# Reading a Nanobody Interface on a MazG Domain

Target, the NTP pyrophosphohydrolase MazG putative catalytic core domain-containing protein from Nitrospira (possibly one domain of a longer protein): MDANELSVVRGLINEAGRWHRESIAAHERGDDVGFNHAQEMFLRFGERINEMLGMTPPNWDEVVRLSEELSSATPKSL

Starting binder, a nanobody: EVQLVESGGGVVQPGGSLRLSCVASRIDVSRLAMAWYRQTPGNQRDWLATILIFGTKLYADSVKGRFTVSRDNAKNTVYLQMNSLRPEDTALYYCRDKKNGYWGQGTLVTVSS

Residue numbers run sequentially along each chain, so the nanobody's do not follow an antibody numbering scheme. MazG-type enzymes hydrolyse nucleoside triphosphates.

The site lies on target helices. Phe42, Leu43 and Trp60 form a greasy patch; His20, Ile24 and His27 offer a mixed surface; Asp32, Glu47 and Glu68 supply negative charge. Phe35 and Gln39 lie among the contacts too. The nanobody meets this surface mainly with CDR2, helped by Arg31 and Ala33 in CDR1 and Lys98 in CDR3.

Structures and binding outcomes alike are computed, the outcomes from how a structure prediction model rates the interface; nothing here is measured, and whether any design really binds is unknown. "The template" means the best design so far, and each design changes it.

## CDR2 across His27, Gln39 and Trp60

The template's Leu58, in CDR2, packs on the target's Ile24 and His27. Tell me whether p.Leu58Tyr affects how the binder binds the target.

Prediction: It seems to, and strongly: binding weakens. The template stays as it is. The model finds no reliable placement for Tyr58, so there are no new contacts to read. Perhaps the larger, more polar tyrosine fits poorly where leucine sits.

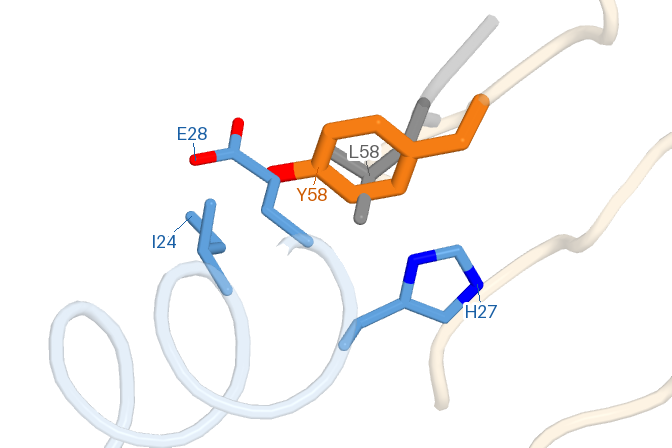
Close-up of p.Leu58Tyr with target residues Ile24, His27 and Glu28; the old side chain is gray, the new one orange and the target's residues blue. Here and below, any dashes link polar atoms that lie close in one sampled model; the text counts only contacts that most of the models share.

Three neighbours in CDR2 change together next. Leu52 packs on the target's Phe35 and Gln39; Ile53 packs on Gln39 and hydrogen-bonds to it through its backbone; Phe54 sits against Phe42, Leu43 and Trp60. After p.Leu52Gly, p.Ile53Leu and p.Phe54Ile, how well does this binder bind?

Prediction: Probably less well than before, so the template is kept. Gly52 only grazes Gln39. Leu53 keeps the backbone bond and adds packing on Glu40 and Leu43, while Ile54 still reaches all three of its old partners. The lost bulk at position 52 may cost more than Leu53 gains, but the three changes cannot be separated here.

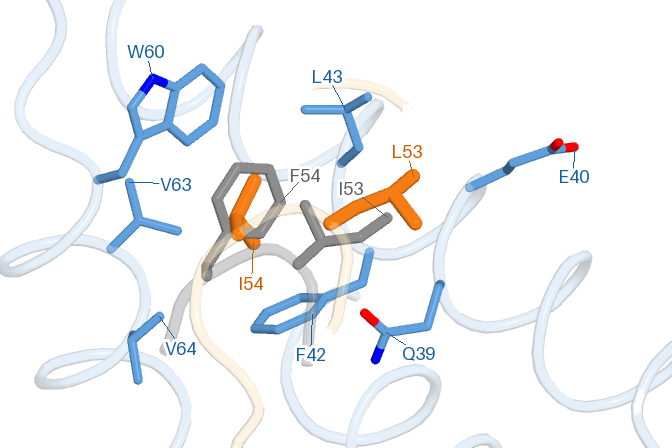
Close-up of p.Phe54Ile and p.Ile53Leu with target residues Gln39, Glu40, Phe42, Leu43, Trp60, Val63 and Val64.

Phe54 now changes alone, from its place on Phe42, Leu43 and Trp60. Would p.Phe54Asp disrupt binding to the target?

Prediction: Yes, binding is badly disrupted, and the template stands. The binder settles in a different pose, with Asp54 in a salt bridge to the target's Arg48. A likely reason is that a charged side chain is unsuited to a greasy patch.

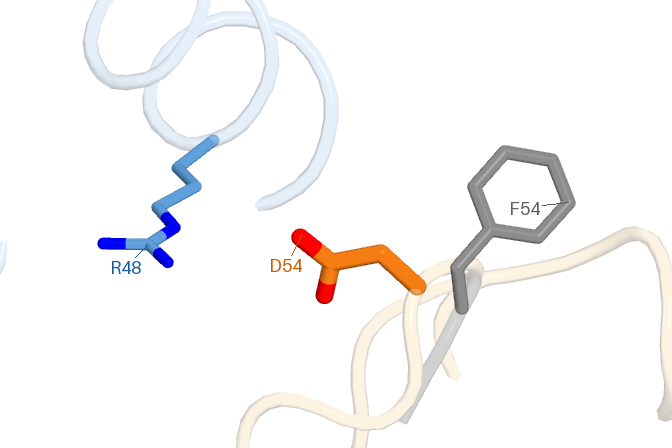
Close-up of p.Phe54Asp with target residue Arg48, the old binder laid onto the new pose.

## CDR1 at Phe35, CDR2 at His20

Ala33, in CDR1, packs on the target's Phe35. Does the slightly larger side chain of p.Ala33Val affect how the binder binds the target?

Prediction: It seems to, by a wide margin: binding weakens, and the template does not change. The modelled pose is too uncertain to give contacts for Val33. Valine is as nonpolar as alanine, so its extra size is the likelier problem.

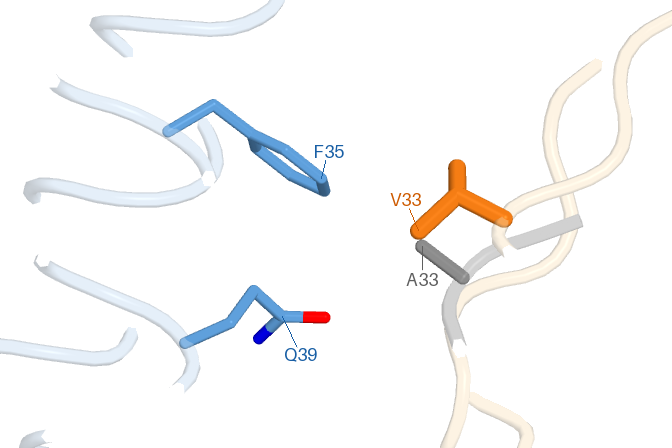
Close-up of p.Ala33Val with target residues Phe35 and Gln39.

At the other end of the site, Thr56 in CDR2 hydrogen-bonds to the target's His20 and Glu68 and packs on His20. After p.Thr56Pro, how well does this binder bind?

Prediction: Probably better than before, and Pro56 is carried forward in the new template. Both hydrogen bonds go, but Pro56 packs on His20 and Val64. Nearby, Ile53 gains Leu43 and Phe54 gains Gly46, while Thr50 lets go of His27 and Leu58 of Ile24. Nonpolar proline may suit Val64 better than threonine does in this setting.

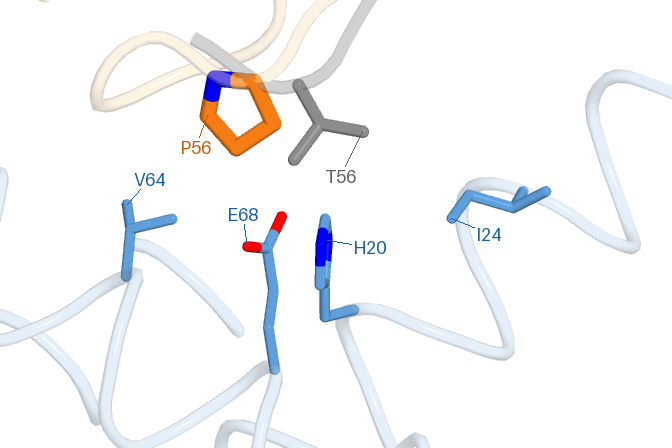
Close-up of p.Thr56Pro with target residues His20, Ile24, Val64 and Glu68.

## The patch around Phe42, Leu43 and Trp60

In the new template, Phe54 packs on the target's Phe42, Leu43, Gly46, Trp60 and Val63. Would p.Phe54Leu, one greasy residue for another, disrupt binding to the target?

Prediction: Yes, binding is weakened, and Phe54 stays in the template. Leu54 holds Phe42, Leu43 and Trp60 but loses Gly46 and Val63, and the binder's Arg31 no longer packs on Leu43. The smaller side chain, without an aromatic ring, probably covers less of the patch.

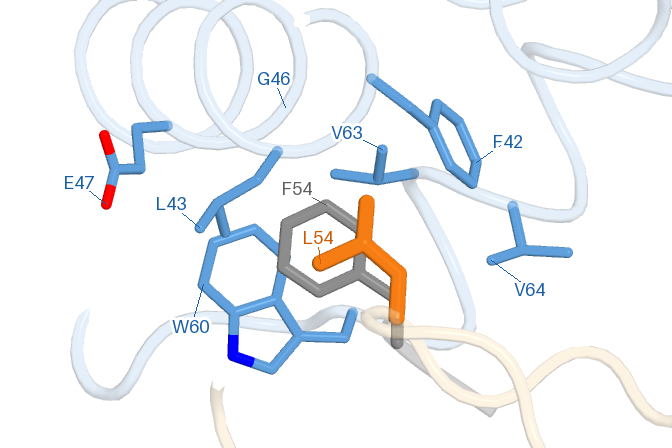
Close-up of p.Phe54Leu with target residues Phe42, Leu43, Gly46, Glu47, Trp60, Val63 and Val64.

The same five contacts are at stake when the side chain is removed altogether. Tell me whether p.Phe54Gly affects how the binder binds the target.

Prediction: It appears to: binding weakens, and the template is unchanged. Gly54 makes only slight contact with Phe42, Trp60, Asp61 and Val64. Ile53 moves onto Phe42 and Trp60, which presumably makes up only part of the lost packing.

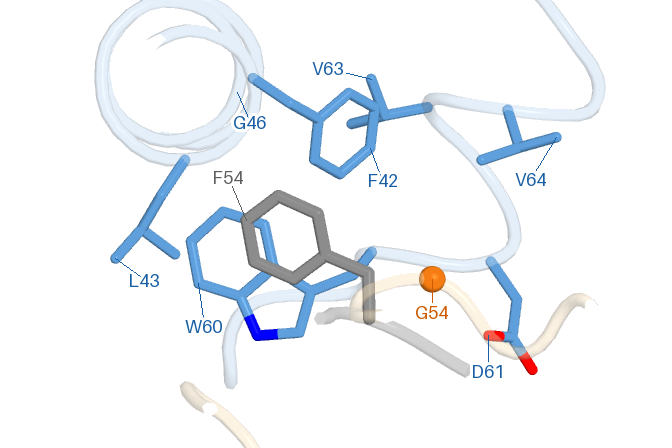
Close-up of p.Phe54Gly with target residues Phe42, Leu43, Gly46, Trp60, Asp61, Val63 and Val64.

The next design spans two loops. Arg31 in CDR1 packs on the target's Leu43 and forms a salt bridge with Glu47. In CDR2, Leu52 packs on Phe35 and Gln39, while Ile53 packs on Gln39 and Leu43 and holds Gln39 with a backbone hydrogen bond. After p.Arg31Met, p.Leu52Gln and p.Ile53Glu, how well does this binder bind?

Prediction: Probably much less well than before; none of the three is kept. The pose shifts, and neither Met31 nor Glu53 has a steady partner. Gln52 hydrogen-bonds to Gln39, and Thr50 to His27, but Lys98 loses its backbone bond to Asn36. The missing salt bridge and the loss of greasy packing could both contribute, and nothing here separates them.

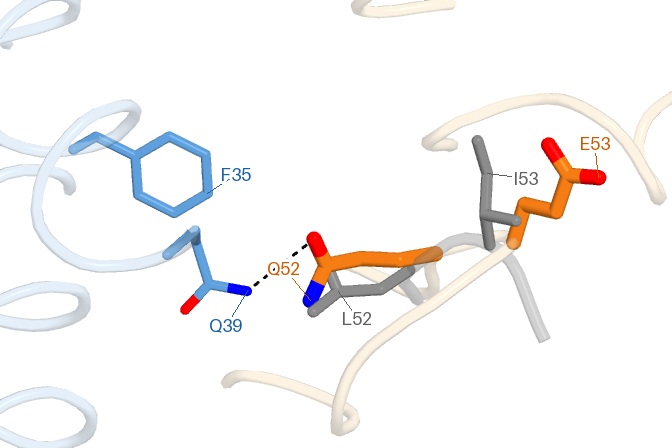
Close-up of p.Leu52Gln and p.Ile53Glu with target residues Phe35 and Gln39, the old binder laid onto the new pose.

## CDR2 residues 55 and 56, with Arg31

Gly55, in CDR2, has no steady contact with the target. Would p.Gly55Tyr, which puts a large aromatic side chain there, disrupt binding to the target?

Prediction: Yes, severely, and Gly55 remains in the template. The pose is too unsure to show what Tyr55 touches, so the contacts do not explain the loss. Crowding by the bulky ring is one possibility.

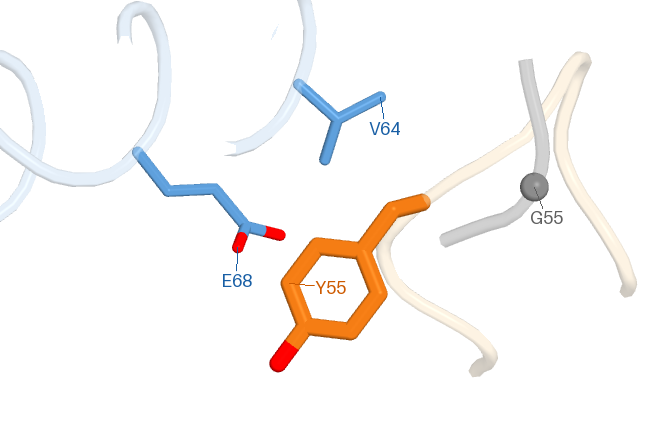
Close-up of p.Gly55Tyr with target residues Val64 and Glu68, the variant laid onto the earlier design's pose.

Two changes come together next: p.Arg31Ile, which removes the packing on Leu43 and the salt bridge with Glu47, and p.Pro56Asn, at the residue that packs on His20 and Val64. Do they affect how the binder binds the target?

Prediction: They seem to, greatly: binding weakens, and the template keeps Arg31 and Pro56. Ile31 finds no steady contact. Asn56 still packs on His20 and hydrogen-bonds to Glu68, but gives up Val64. Thr50 regains His27. Losing the charge pair with Glu47 is a plausible cause, though the two changes are not tested apart.

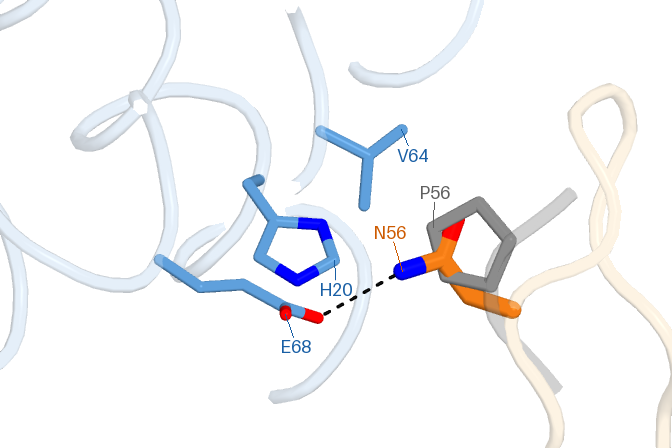
Close-up of p.Pro56Asn with target residues His20, Val64 and Glu68.

## The middle of CDR2

Ile53 packs on the target's Gln39 and Leu43, and its backbone hydrogen-bonds to Gln39. After p.Ile53Tyr, how well does this binder bind?

Prediction: Probably far less well than before, so Ile53 stays. No dependable pose emerges, and Tyr53 cannot be assigned contacts. Tyrosine is larger and more polar than isoleucine, and either property could be at fault.

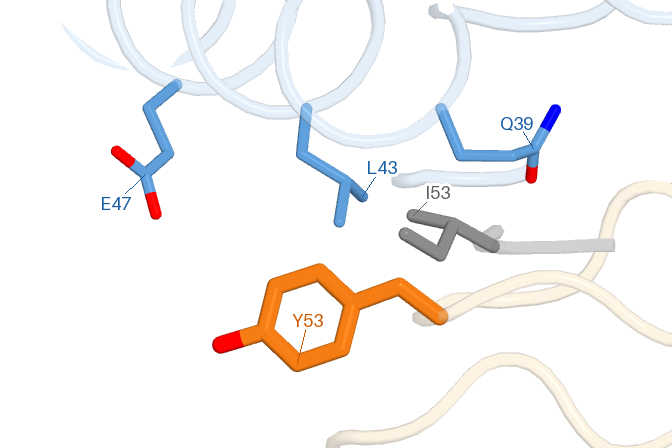
Close-up of p.Ile53Tyr with target residues Gln39, Leu43 and Glu47.

Leu52 packs on Phe35 and Gln39, and Leu58 on His27. Would p.Leu52Phe and p.Leu58Tyr, introduced together, disrupt binding to the target?

Prediction: Yes, binding is heavily disrupted, and both leucines are retained. Phe52 spreads over Ser23, Ile24, His27, Phe35 and Gln39, and Tyr58 packs on Ile24. Arg96 pairs with Asp32. Yet Arg31 loses both Leu43 and Glu47, and Ile53 loses Leu43. The larger rings may gain their contacts at the expense of the binder's other anchors.

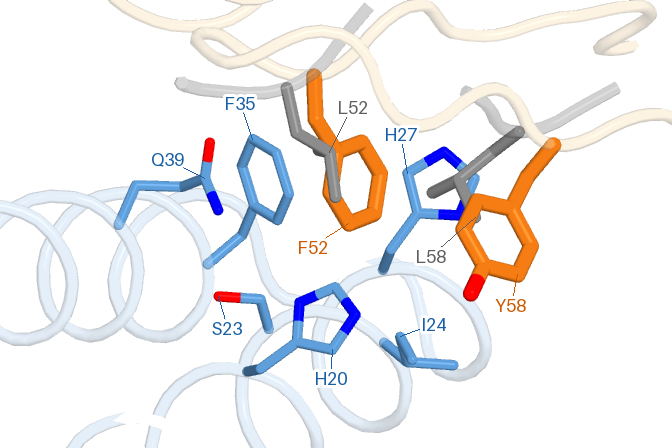
Close-up of p.Leu52Phe and p.Leu58Tyr with target residues His20, Ser23, Ile24, His27, Phe35 and Gln39.

## CDR3 at Asp32, with a CDR1 neighbour

Lys98, in CDR3, forms a salt bridge with the target's Asp32, packs on Phe35 and makes a backbone hydrogen bond to Asn36. Leu32, in CDR1, has no steady target contact. Tell me whether p.Leu32Ile and p.Lys98Arg affect how the binder binds the target.

Prediction: They seem to: binding improves, and both changes enter the template. Arg98 keeps every contact of the lysine and adds a hydrogen bond to His27. Ile32, like Leu32, touches nothing steadily. Arginine's greater capacity for hydrogen bonding may help, but the share owed to each change is unknown.

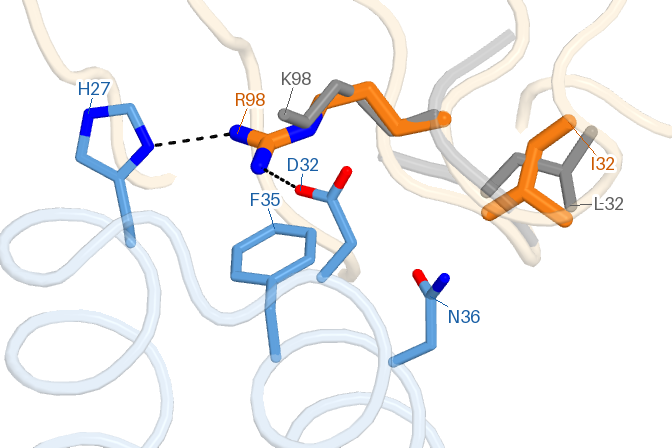
Close-up of p.Lys98Arg and p.Leu32Ile with target residues His27, Asp32, Phe35 and Asn36.

## The turn of CDR2, residues 54 to 56

Gly55 still has no steady contact, but its surroundings now include Ile32 and Arg98. After p.Gly55Tyr in this template, how well does this binder bind?

Prediction: Probably much less well than before, and Gly55 is kept. This time Tyr55 can be placed: it packs on Asp61 and makes backbone hydrogen bonds to His20 and Asp61. Meanwhile Phe54 leaves Leu43 for His20 and Gln39, Leu52 loses Gln39, and Ile53 loses its backbone bond there. The tyrosine seems to displace neighbours that were already well placed.

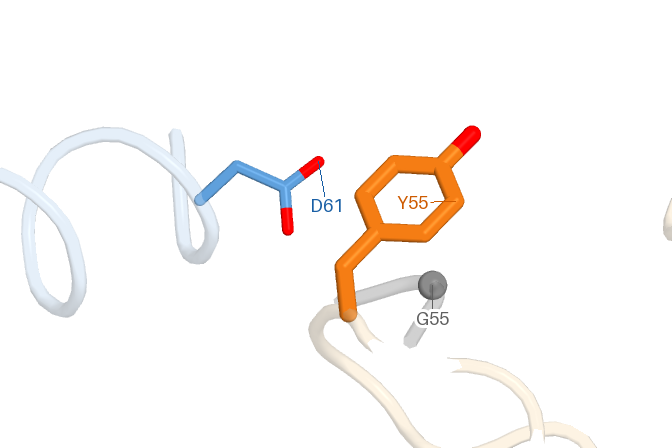
Close-up of p.Gly55Tyr with target residue Asp61, the old binder laid onto the new pose.

The whole turn changes next. Phe54 covers Phe42, Leu43, Gly46, Trp60 and Val63; Gly55 is idle; Pro56 packs on His20 and Val64. Would p.Phe54Gly, p.Gly55Tyr and p.Pro56Thr together disrupt binding to the target?

Prediction: No, they enhance binding, and all three join the template. Gly54 brushes Trp60, Asp61 and Val64. Tyr55 packs on Asp61, Val64, Arg65 and Glu68, with a hydrogen bond to Glu68 and a backbone one to Asp61. Thr56 packs on and hydrogen-bonds to His20. Ile53 extends to Phe42 and Trp60, and Arg31 to Trp60. With small Gly54 beside it, Tyr55 may have the room it needs, though Thr56 could matter as well.

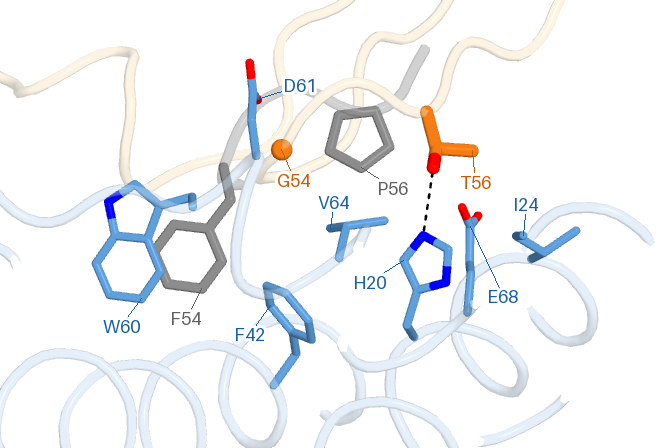
Close-up of p.Phe54Gly and p.Pro56Thr with target residues His20, Ile24, Phe42, Trp60, Asp61, Val64 and Glu68.

## CDR1, CDR2 and CDR3 together

One residue changes in each loop. Ser30 barely meets Trp60. Ile53 packs on Gln39, Phe42, Leu43 and Trp60 and keeps its backbone bond to Gln39. Arg98 pairs with Asp32, hydrogen-bonds to His27, packs on Phe35 and holds Asn36 through its backbone. Do p.Ser30Asn, p.Ile53Asn and p.Arg98Val affect how the binder binds the target?

Prediction: They seem to, drastically: binding weakens, and the template stands. No trustworthy pose remains from which to read contacts. Valine cannot pair with Asp32, and asparagine is a polar replacement in greasy surroundings; either could be responsible.

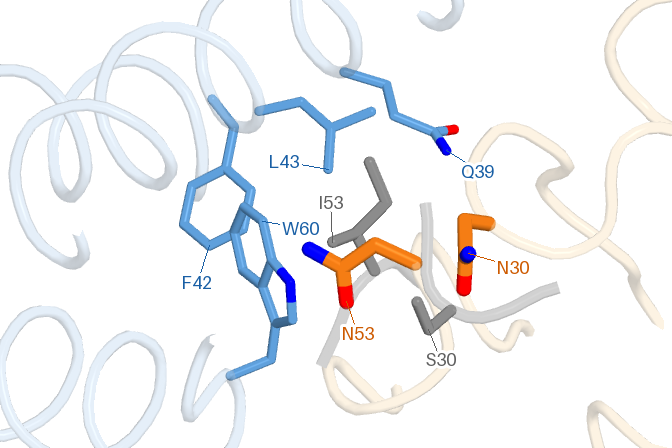
Close-up of p.Ile53Asn and p.Ser30Asn with target residues Gln39, Phe42, Leu43 and Trp60.

## What this target wants from a binder

The best design overall is the template left standing, which differs from the start by p.Leu32Ile, p.Phe54Gly, p.Gly55Tyr and p.Lys98Arg; position 56 is threonine again. It is predicted to bind far better than the starting nanobody. Final sequence: EVQLVESGGGVVQPGGSLRLSCVASRIDVSRIAMAWYRQTPGNQRDWLATILIGYTKLYADSVKGRFTVSRDNAKNTVYLQMNSLRPEDTALYYCRDRKNGYWGQGTLVTVSS

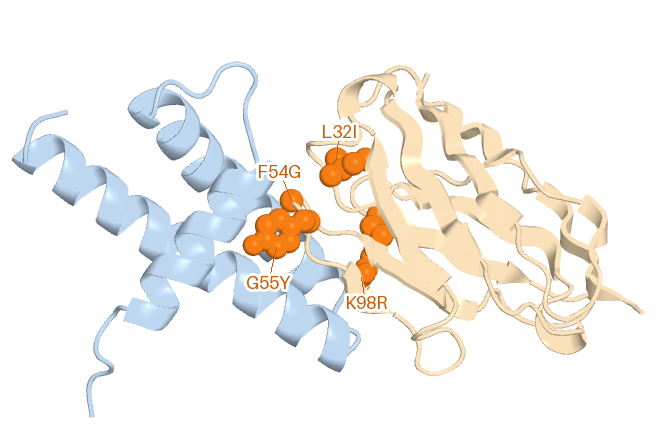
The whole final complex, with the target pale blue, the binder pale orange and the side chains that differ from the start shown as orange spheres.

The predictions favor a greasy, well-fitted centre. Position 53 suits isoleucine, which covers the Phe42, Leu43 and Trp60 patch while its backbone holds Gln39. Tyrosine fails there alone; glutamate and asparagine fail only in company, so their own cost is uncertain. Leucine at 58 is favored over tyrosine. Leucine at 52 also looks sound, though its replacements were never tried alone. Position 33 should stay small, since even valine is predicted to hurt.

Charge belongs at the edges. Arginine at 31 answers Glu47, and a positive residue at 98 answers Asp32, with arginine also reaching His27. Designs lacking either charge do poorly, always with other changes present. Lys99, never altered, pairs with Glu40 in the final model.

Treat residues 54 to 56 as a unit. With Gly55 in place, phenylalanine at 54 is favored over leucine, glycine and especially aspartate. Tyr55 is predicted to hurt beside Phe54 and Pro56, yet the combination of Gly54, Tyr55 and Thr56 is favored. The broader lesson is to avoid acids on the greasy patch and added bulk where neighbours leave no room, and to retest a failed change when its surroundings change.